Shaping a minibinder against an IS402-like domain

A phenylalanine, set among leucines and other nonpolar helical residues, marked the binding site on the target, an insertion element IS402-like domain-containing protein from Acetobacteraceae. All structures and outcomes here were computed predictions, and none came from experiment.

Target sequence: MRPHPFRPLTDPEYAFLLPHLLARTGRPPANLRRTLDATFWIACSTAPWKDLPEEYGRPDTASRQLRRWARSGQMDHLLALVAARKPEDEILNALAWRLCRAWRRISRVVGLKSLMQAKNSGLRAALPAEPRWLPDPALSKITHLLVAKSLKSALTQPPGTFSTLAALMRSAGGNRRRWRLK

Starting binder, 92 residues: DDEIIEGLFKLLRAIEKKFGGDDDDDEDQIEFRAEMQNLYDILHEIKKVVKEAKKEMKKGDDDEAKRLKKLIKEIFVLFIQMIKNVVLEHKQ

Predicted complex (target, then binder):
């Protein structure tokens, strides 16, 4: 996918998104298309919500709606569609950047499971940081097993065993400073 | 040190109180409880290691005592990193 500045949804793009968002929110918001464009404006510009242009409505309307979609798993679902898209899917190719940037915006309010699913999708544009700075659950699991084993014979372990395990555990937890969004 | 270990047990209970939830069916809460149980299990093993290390420090020469003190310090640094990882994984 190619980075681009904010651009409003076209009619086909909006028509594509609509069924993926209505079923999970119950009552549709007034001016759903404007709310979507508001979220994409913020996501692509990396601006605070207070900077949202007046033509896109109130910041609170869009920010609360985006959080509802994030918590209901609809943003995760849309990101999965982007990850699995075929090269010839013109609509998903056109939406991909905006959907990734919107997901990145909510990456702080989703749990670790969602963050790891996004990491495994290969969509780097959606991630709050380079993948190497994000948590690594597989490394964490292996390191926990090594800790338990090493402690059973702790007094005879080679020098540096536990300091090495601490470094592995540190790597497995990721680097929160690097994936904090500005 | 026994005071450090008791302090760590108190810290684990405080973390459970702060991040624990009421929803037993929530996958995130199930994972959190499993991670906390693992931390308790590790801390119990560390307590045993510290006890054995202190016994060996009484028998050994000064070099062995220095080695075992460094080992204990490294184990505590490791455990603190394990706690940090669990805390950082949970949003609140």
């Amino acid at each position: 996918m190619r980075p681009h500045p904010f651009r409003p949804l076209t009619d086909p793009e909006y028509a594509f998104l609509l069924p993926h968002l209505l079923a999970r929110t119950g009552r549709p918001p007034a001016n759903l298309r404007r709310t979507l464009d508001a979220t994409f404006w913020i996501a692509c510009s990396t601006a605070p919500w207070k900077d949202l242009p007046e033509e896109y409505g109130r910041p609170d309307t869009a920010s609360r709606q985006l959080r509802r979609w994030a918590r209901s798993g609809q943003m995760d679902h849309l990101l999965a569609l982007v990850a699995a898209r075929k090269p010839e899917d013109e609509i998903l190719n056109a939406l991909a950047w905006r959907l990734c940037r919107a997901w990145r915006r909510i990456s702080r309010v989703v749990g670790l499971k969602s963050l790891m699913q996004a990491k495994n999708s290969g969509l780097r544009a959606a991630l709050p940081a380079e993948p190497r700075w994000l948590p690594d659950p597989a490394l964490s699991k292996i390191t926990h097993l090594l800790v338990a084993k090493s402690l059973k014979s702790a007094l005879t372990q080679p020098p540096g065993t536990f300091s090495t395990l601490a470094a592995l555990m540190r790597s497995a937890g990721g680097n929160r400073r690097r994936w904090r969004l500005k | 040190d026994d005071e450090i270990i008791e302090g760590l047990f108190k810290l684990l209970r405080a973390i459970e109180k702060k991040f624990g939830g009421d929803d037993d069916d929530d996958e995130d809460q199930i994972e959190f409880r499993a991670e906390m149980q693992n931390l308790y299990d590790i801390l119990h093993e560390i307590k045993k290691v510290v006890k054995e290390a202190k016994k060996e420090m009484k028998k050994g020469d000064d070099d062995e005592a220095k080695r075992l003190k460094k080992l204990i310090k490294e184990i505590f640094v490791l455990f603190i990193q394990m706690i940090k990882n669990v805390v950082l994984e949970h949003k609140q």

The binder laid its second and third helices across target Val147, Leu151, Leu155, Phe162 and Met169. Each variant made replacements in the best binder so far, called the reference, and was compared with it.

The first variant put aspartate in place of Glu74 and alanine in place of Leu78, both on helix 3. Glu74 had touched target Ser163, and Leu78 target Val147, Leu165 and Ala166. Per the model, recognition probably remained intact. Asp74 met target Phe162, while Ala78 hardly reached the surface. A new hydrogen bond from binder Asn85 to target Ser140 may have offset the lost packing.

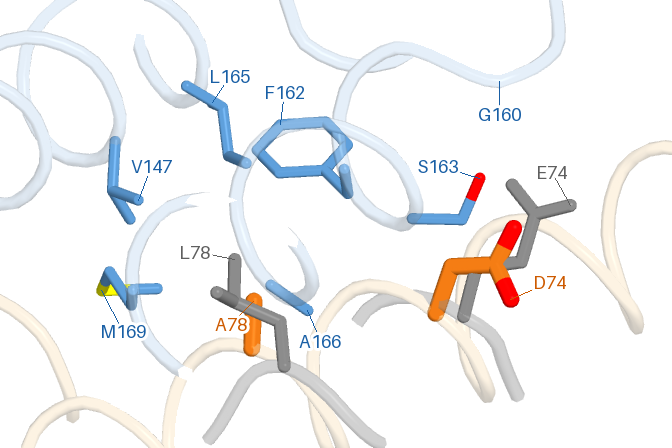
Alanine in place of Leu78 and aspartate in place of Glu74 near target Val147, Phe162 and Ala166, with old side chains gray, new ones orange and target residues blue. Each close-up shows one of several predicted models, with close polar atoms joined by dashes; the discussion ignores those that don't recur across predictions.

Histidine in place of Gln81 came with valine in place of Leu88. Gln81 had touched target Met169 and hydrogen-bonded to Arg170; Leu88 had rested on target Arg176. Predicted binding was likely on par with the reference. His81 lost the hydrogen bond but added target Ala166, and Val88 added target Trp179, perhaps an even trade.

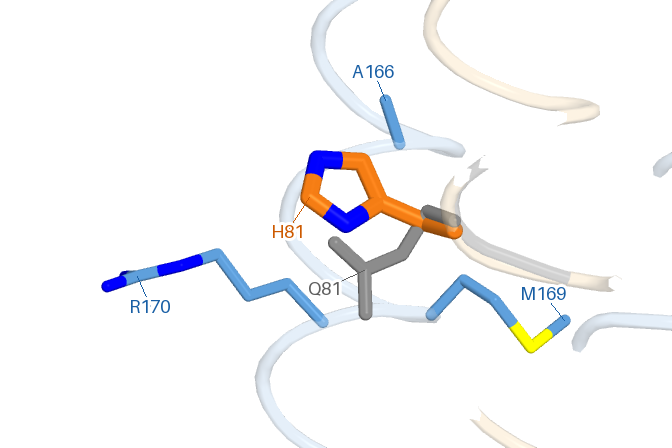
Histidine in place of Gln81, with target Ala166, Met169 and Arg170.

Next came lysine in place of Leu68, which had grazed target Leu155, and valine in place of Ile83, which had no lasting target contact. The modelled variant probably bound about equally. Lys68 leaned on Leu155, presumably through its hydrocarbon stem, and Val83 stayed off the interface.

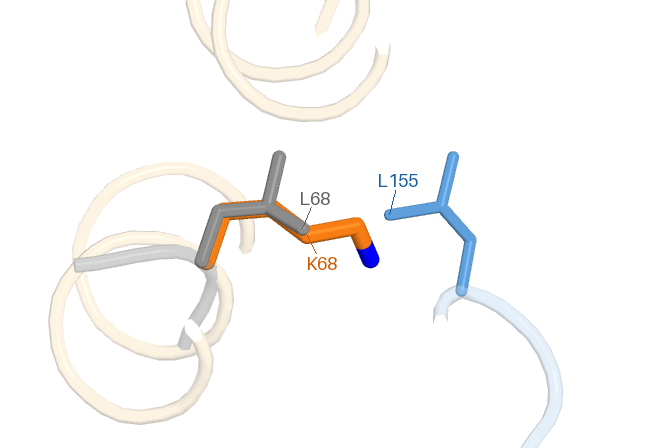
Lysine in place of Leu68, beside target Leu155.

Histidine in place of Arg67 accompanied phenylalanine in place of Leu78. Arg67 had hydrogen-bonded to the backbone of target Leu155, while Leu78 had sat against target Val147, Leu165 and Ala166. Per the model, recognition was probably greatly impaired. His67 lost the bond, Phe78 met target Phe162 instead of Leu165, and the binder shifted. The ring may have been too bulky, though neither replacement was tested alone.

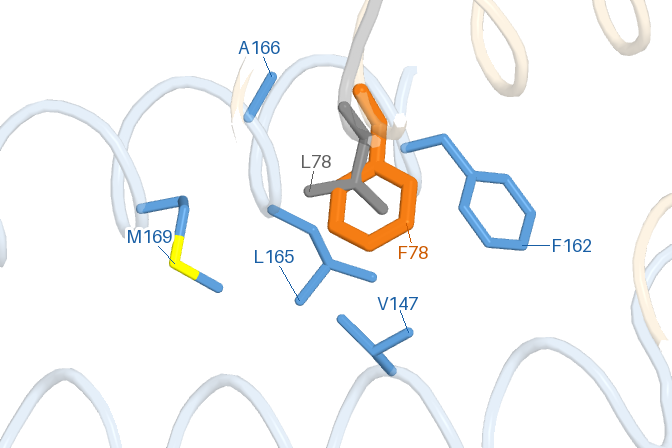
Phenylalanine in place of Leu78, with target Val147, Phe162, Leu165 and Ala166.

Isoleucine went in place of Leu88, the neighbor of target Arg176, and serine in place of Lys91, a loop residue without a regular target partner. Computed binding likely matched the reference. Ile88 added target Trp179 and Ser91 brushed target Arg180, peripheral contacts that apparently mattered little.

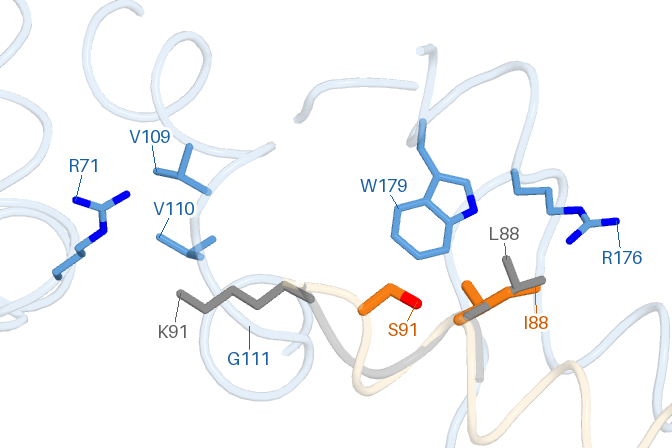
Isoleucine in place of Leu88 and serine in place of Lys91, near target Arg176 and Trp179.

Threonine in place of Glu74 and methionine in place of Gln81 altered the partners of target Ser163 and of Met169 and Arg170, respectively. Predicted affinity was probably about equal. Thr74 added target Phe162 and Met81 added target Ala166, packing that may have balanced the lost hydrogen bond to Arg170.

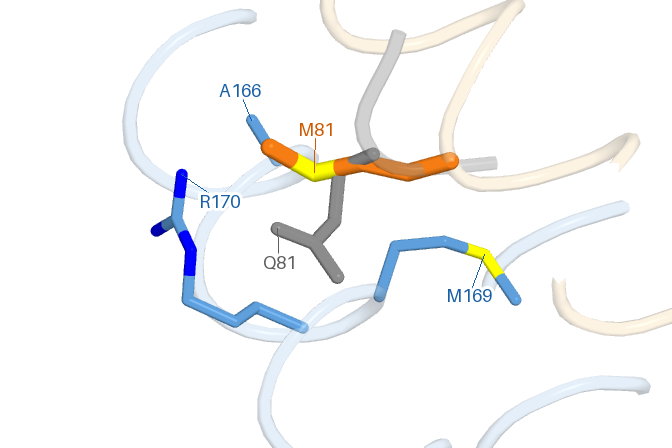
Methionine in place of Gln81, with target Ala166, Met169 and Arg170.

Another variant put isoleucine in place of Arg67, which had bonded to the backbone of target Leu155, and tryptophan in place of Leu68, which had skimmed that residue. Per the model, recognition was probably preserved. Ile67 left the interface while Trp68 settled against Leu155, suggesting that the backbone bond was replaceable.

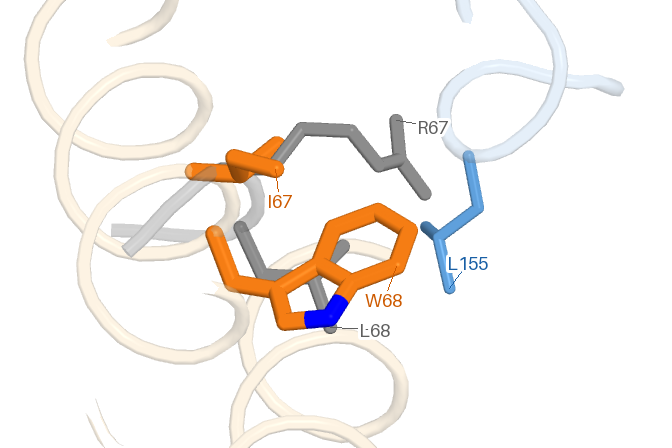
Tryptophan in place of Leu68 and isoleucine in place of Arg67, near target Leu155.

Leucine in place of Ala53, on helix 2, joined phenylalanine in place of Leu71. Ala53 had scarcely reached target Leu155, and Leu71 had touched target Leu155 and Phe162. Modelled binding was likely level with the reference. Leu53 took up Leu155 as Phe71 met target Gln157, Pro159 and Phe162, so packing seemed merely redistributed.

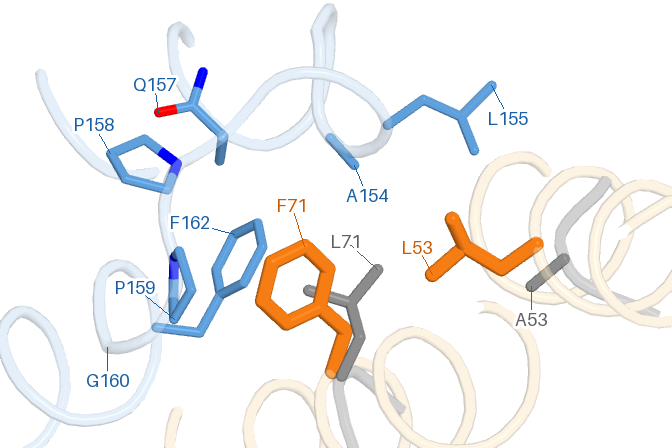
Phenylalanine in place of Leu71 and leucine in place of Ala53, with target Leu155, Pro159 and Phe162.

Valine in place of Leu71 was paired with methionine in place of Ile75. Both old residues had touched target Phe162, along with Leu155 and Leu151, respectively. In the prediction, this variant probably bound about as well. Each new residue kept only Phe162; a hydrogen bond from binder Glu74 to the backbone of target Gly160 may have compensated.

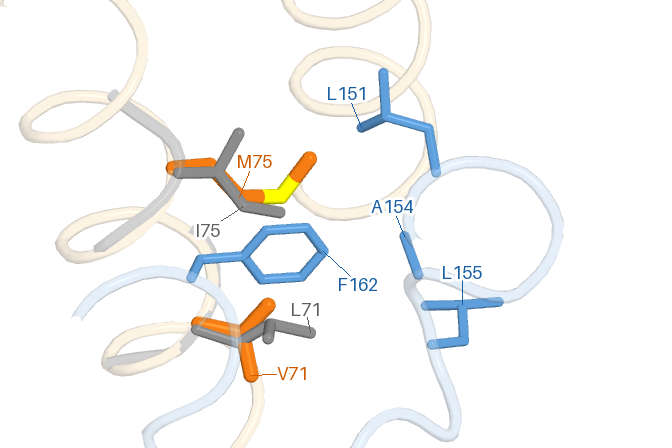
Methionine in place of Ile75 and valine in place of Leu71, with target Leu151, Leu155 and Phe162.

Serine went in place of Asn38, which had brushed target His144, and isoleucine in place of Leu88, which had lain on target Arg176. Per the model, recognition probably held steady. Ser38 hydrogen-bonded to His144 and Ile88 added target Trp179, but binder Gln81 lost its bond to target Arg170, possibly cancelling any gain.

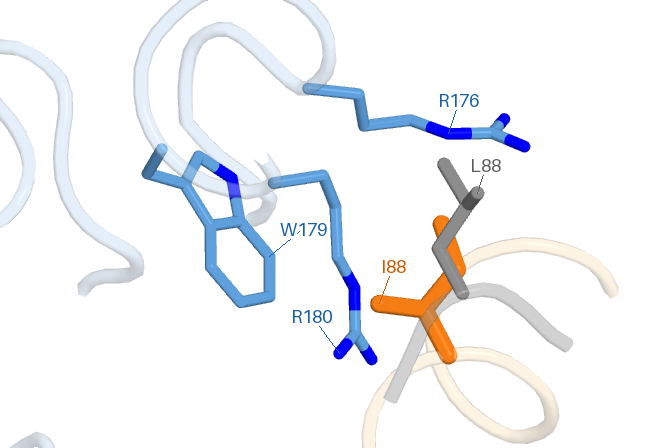
Isoleucine in place of Leu88, with target Arg176, Trp179 and Arg180.

Leucine in place of Ala53 and tryptophan in place of Leu68 enlarged two residues that had only grazed target Leu155. Predicted binding was likely comparable to the reference, still the starting design. Both now pressed on Leu155, while binder Arg67 lost its hydrogen bond there and Leu71 its packing, as though they competed for one small surface.

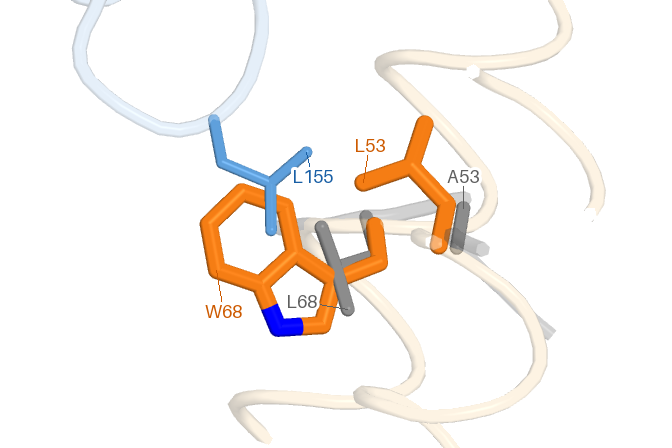
Tryptophan in place of Leu68 and leucine in place of Ala53, around target Leu155.

Isoleucine in place of Leu88 then came with phenylalanine in place of Glu89. The old residues had touched target Arg176 and Leu112, respectively. The modelled variant probably bound better, and it became the reference. Ile88 only skimmed target Gly173, whereas Phe89 lay against target Leu112, Pro135, Pro137 and Ser140. Binder Asn38 also gained a hydrogen bond to target His144. A leucine and proline surface plausibly suited a ring better than a carboxylate, although Phe89 was never tested alone.

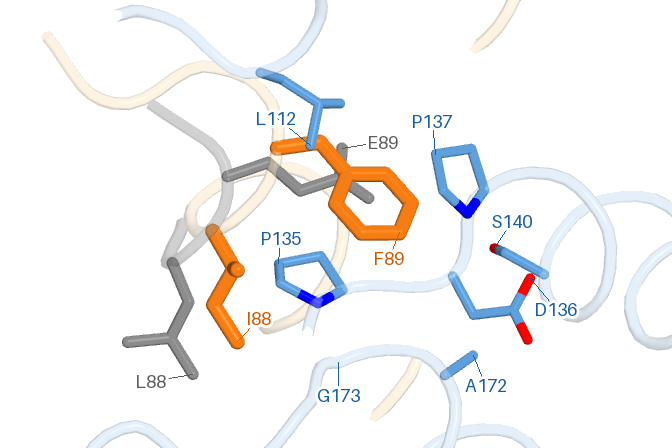
Phenylalanine in place of Glu89 and isoleucine in place of Leu88, with target Leu112, Pro135, Pro137 and Gly173.

On helix 2, serine went in place of Asn38, now bonded to target His144, and lysine in place of Glu56, which rested on target Leu155. Per the model, recognition probably improved, and this variant became the reference. Both contacts persisted, while binder Leu39 reached His144 and binder Phe89 reached target Ala172. Closer seating may have helped, but the contacts did not reveal which replacement mattered.

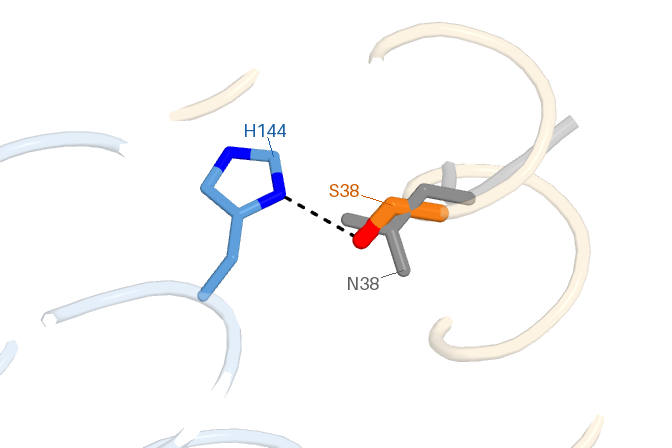
Serine in place of Asn38, beside target His144.

Tyrosine in place of Leu68 accompanied glutamate in place of Gln81. Leu68 had brushed target Leu155, and Gln81 had covered target Met169 and Arg170. Predicted binding was likely looser than the reference. Tyr68 met Leu155, and Glu81 formed a salt bridge with Arg170 but left Met169. The bridge may not have repaid the cost of stripping water from a charge, though tyrosine's role remained unresolved.

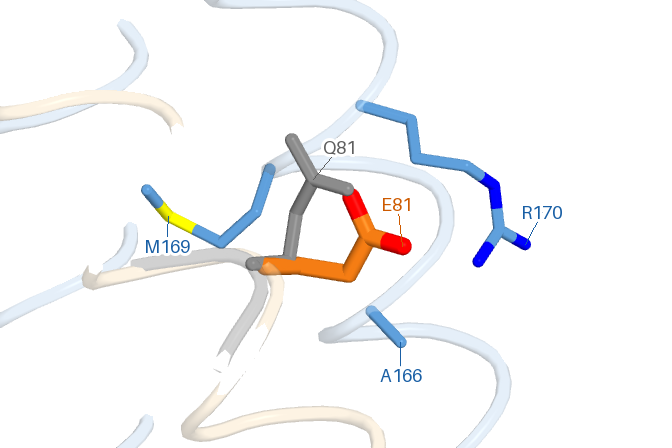
Glutamate in place of Gln81, with target Ala166, Met169 and Arg170.

Glutamine went in place of Glu31, which had formed a salt bridge with target Lys141, and aspartate in place of Glu52, which had touched target Leu155. Computed affinity was probably about the same. The bridge disappeared and Asp52 hardly reached Leu155, but a new hydrogen bond from binder Asp28 to the backbone of target Leu112 perhaps made up the difference.

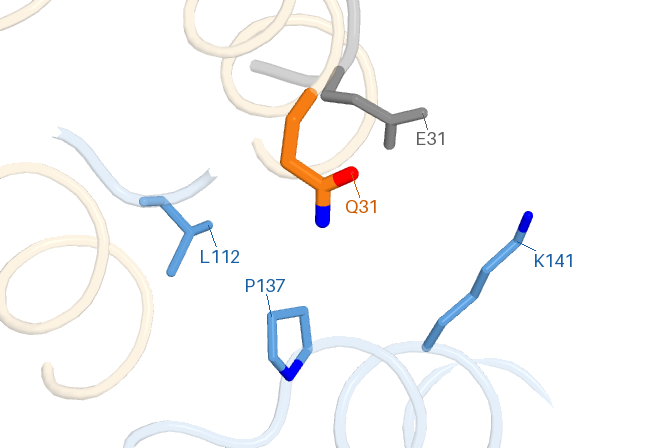
Glutamine in place of Glu31, with target Leu112, Pro137 and Lys141.

Valine in place of Ile15, off the interface on helix 1, came with asparagine in place of Ser38, the hydrogen-bond partner of target His144. Per the model, recognition probably stayed intact. Asn38 kept that bond, suggesting that either polar side chain could serve.

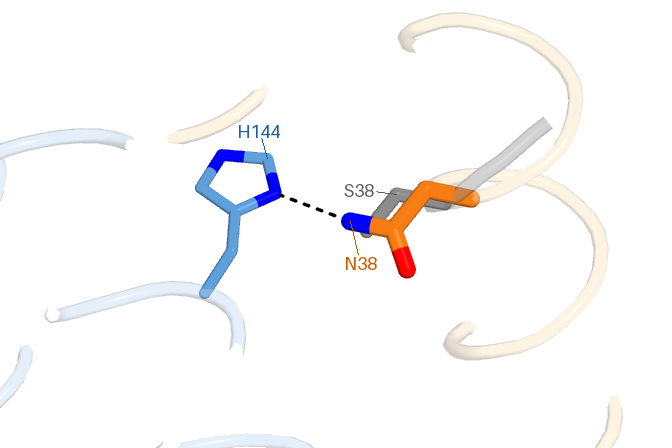
Asparagine in place of Ser38, beside target His144.

The best design therefore carried Ser38, Lys56, Ile88 and Phe89. It was predicted to bind better than the start, with a confidently modelled interface.

Final binder: DDEIIEGLFKLLRAIEKKFGGDDDDDEDQIEFRAEMQSLYDILHEIKKVVKEAKKKMKKGDDDEAKRLKKLIKEIFVLFIQMIKNVVIFHKQ

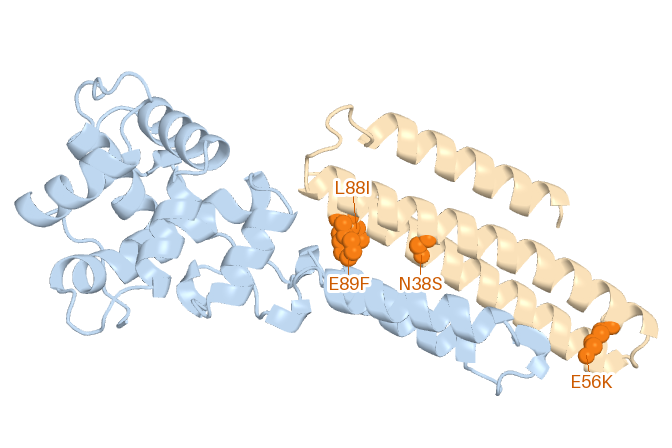
The whole final complex, with the target pale blue, the binder pale orange and side chains differing from the start as orange spheres.

Overall, the predictions favored a nonpolar core, with binder Ile42, Ile46, Val49, Leu71, Ile75, Leu78 and Met82 covering the target surface around Val147, Leu151, Phe162 and Met169. Around it, they favored an aromatic ring at binder position 89, together with Ile88, and a small hydrogen-bonding residue at 38, together with Lys56. Extra bulk around target Leu155 brought no predicted gain. The binder combinations to avoid were Glu81 with Tyr68 and, above all, Phe78 with His67.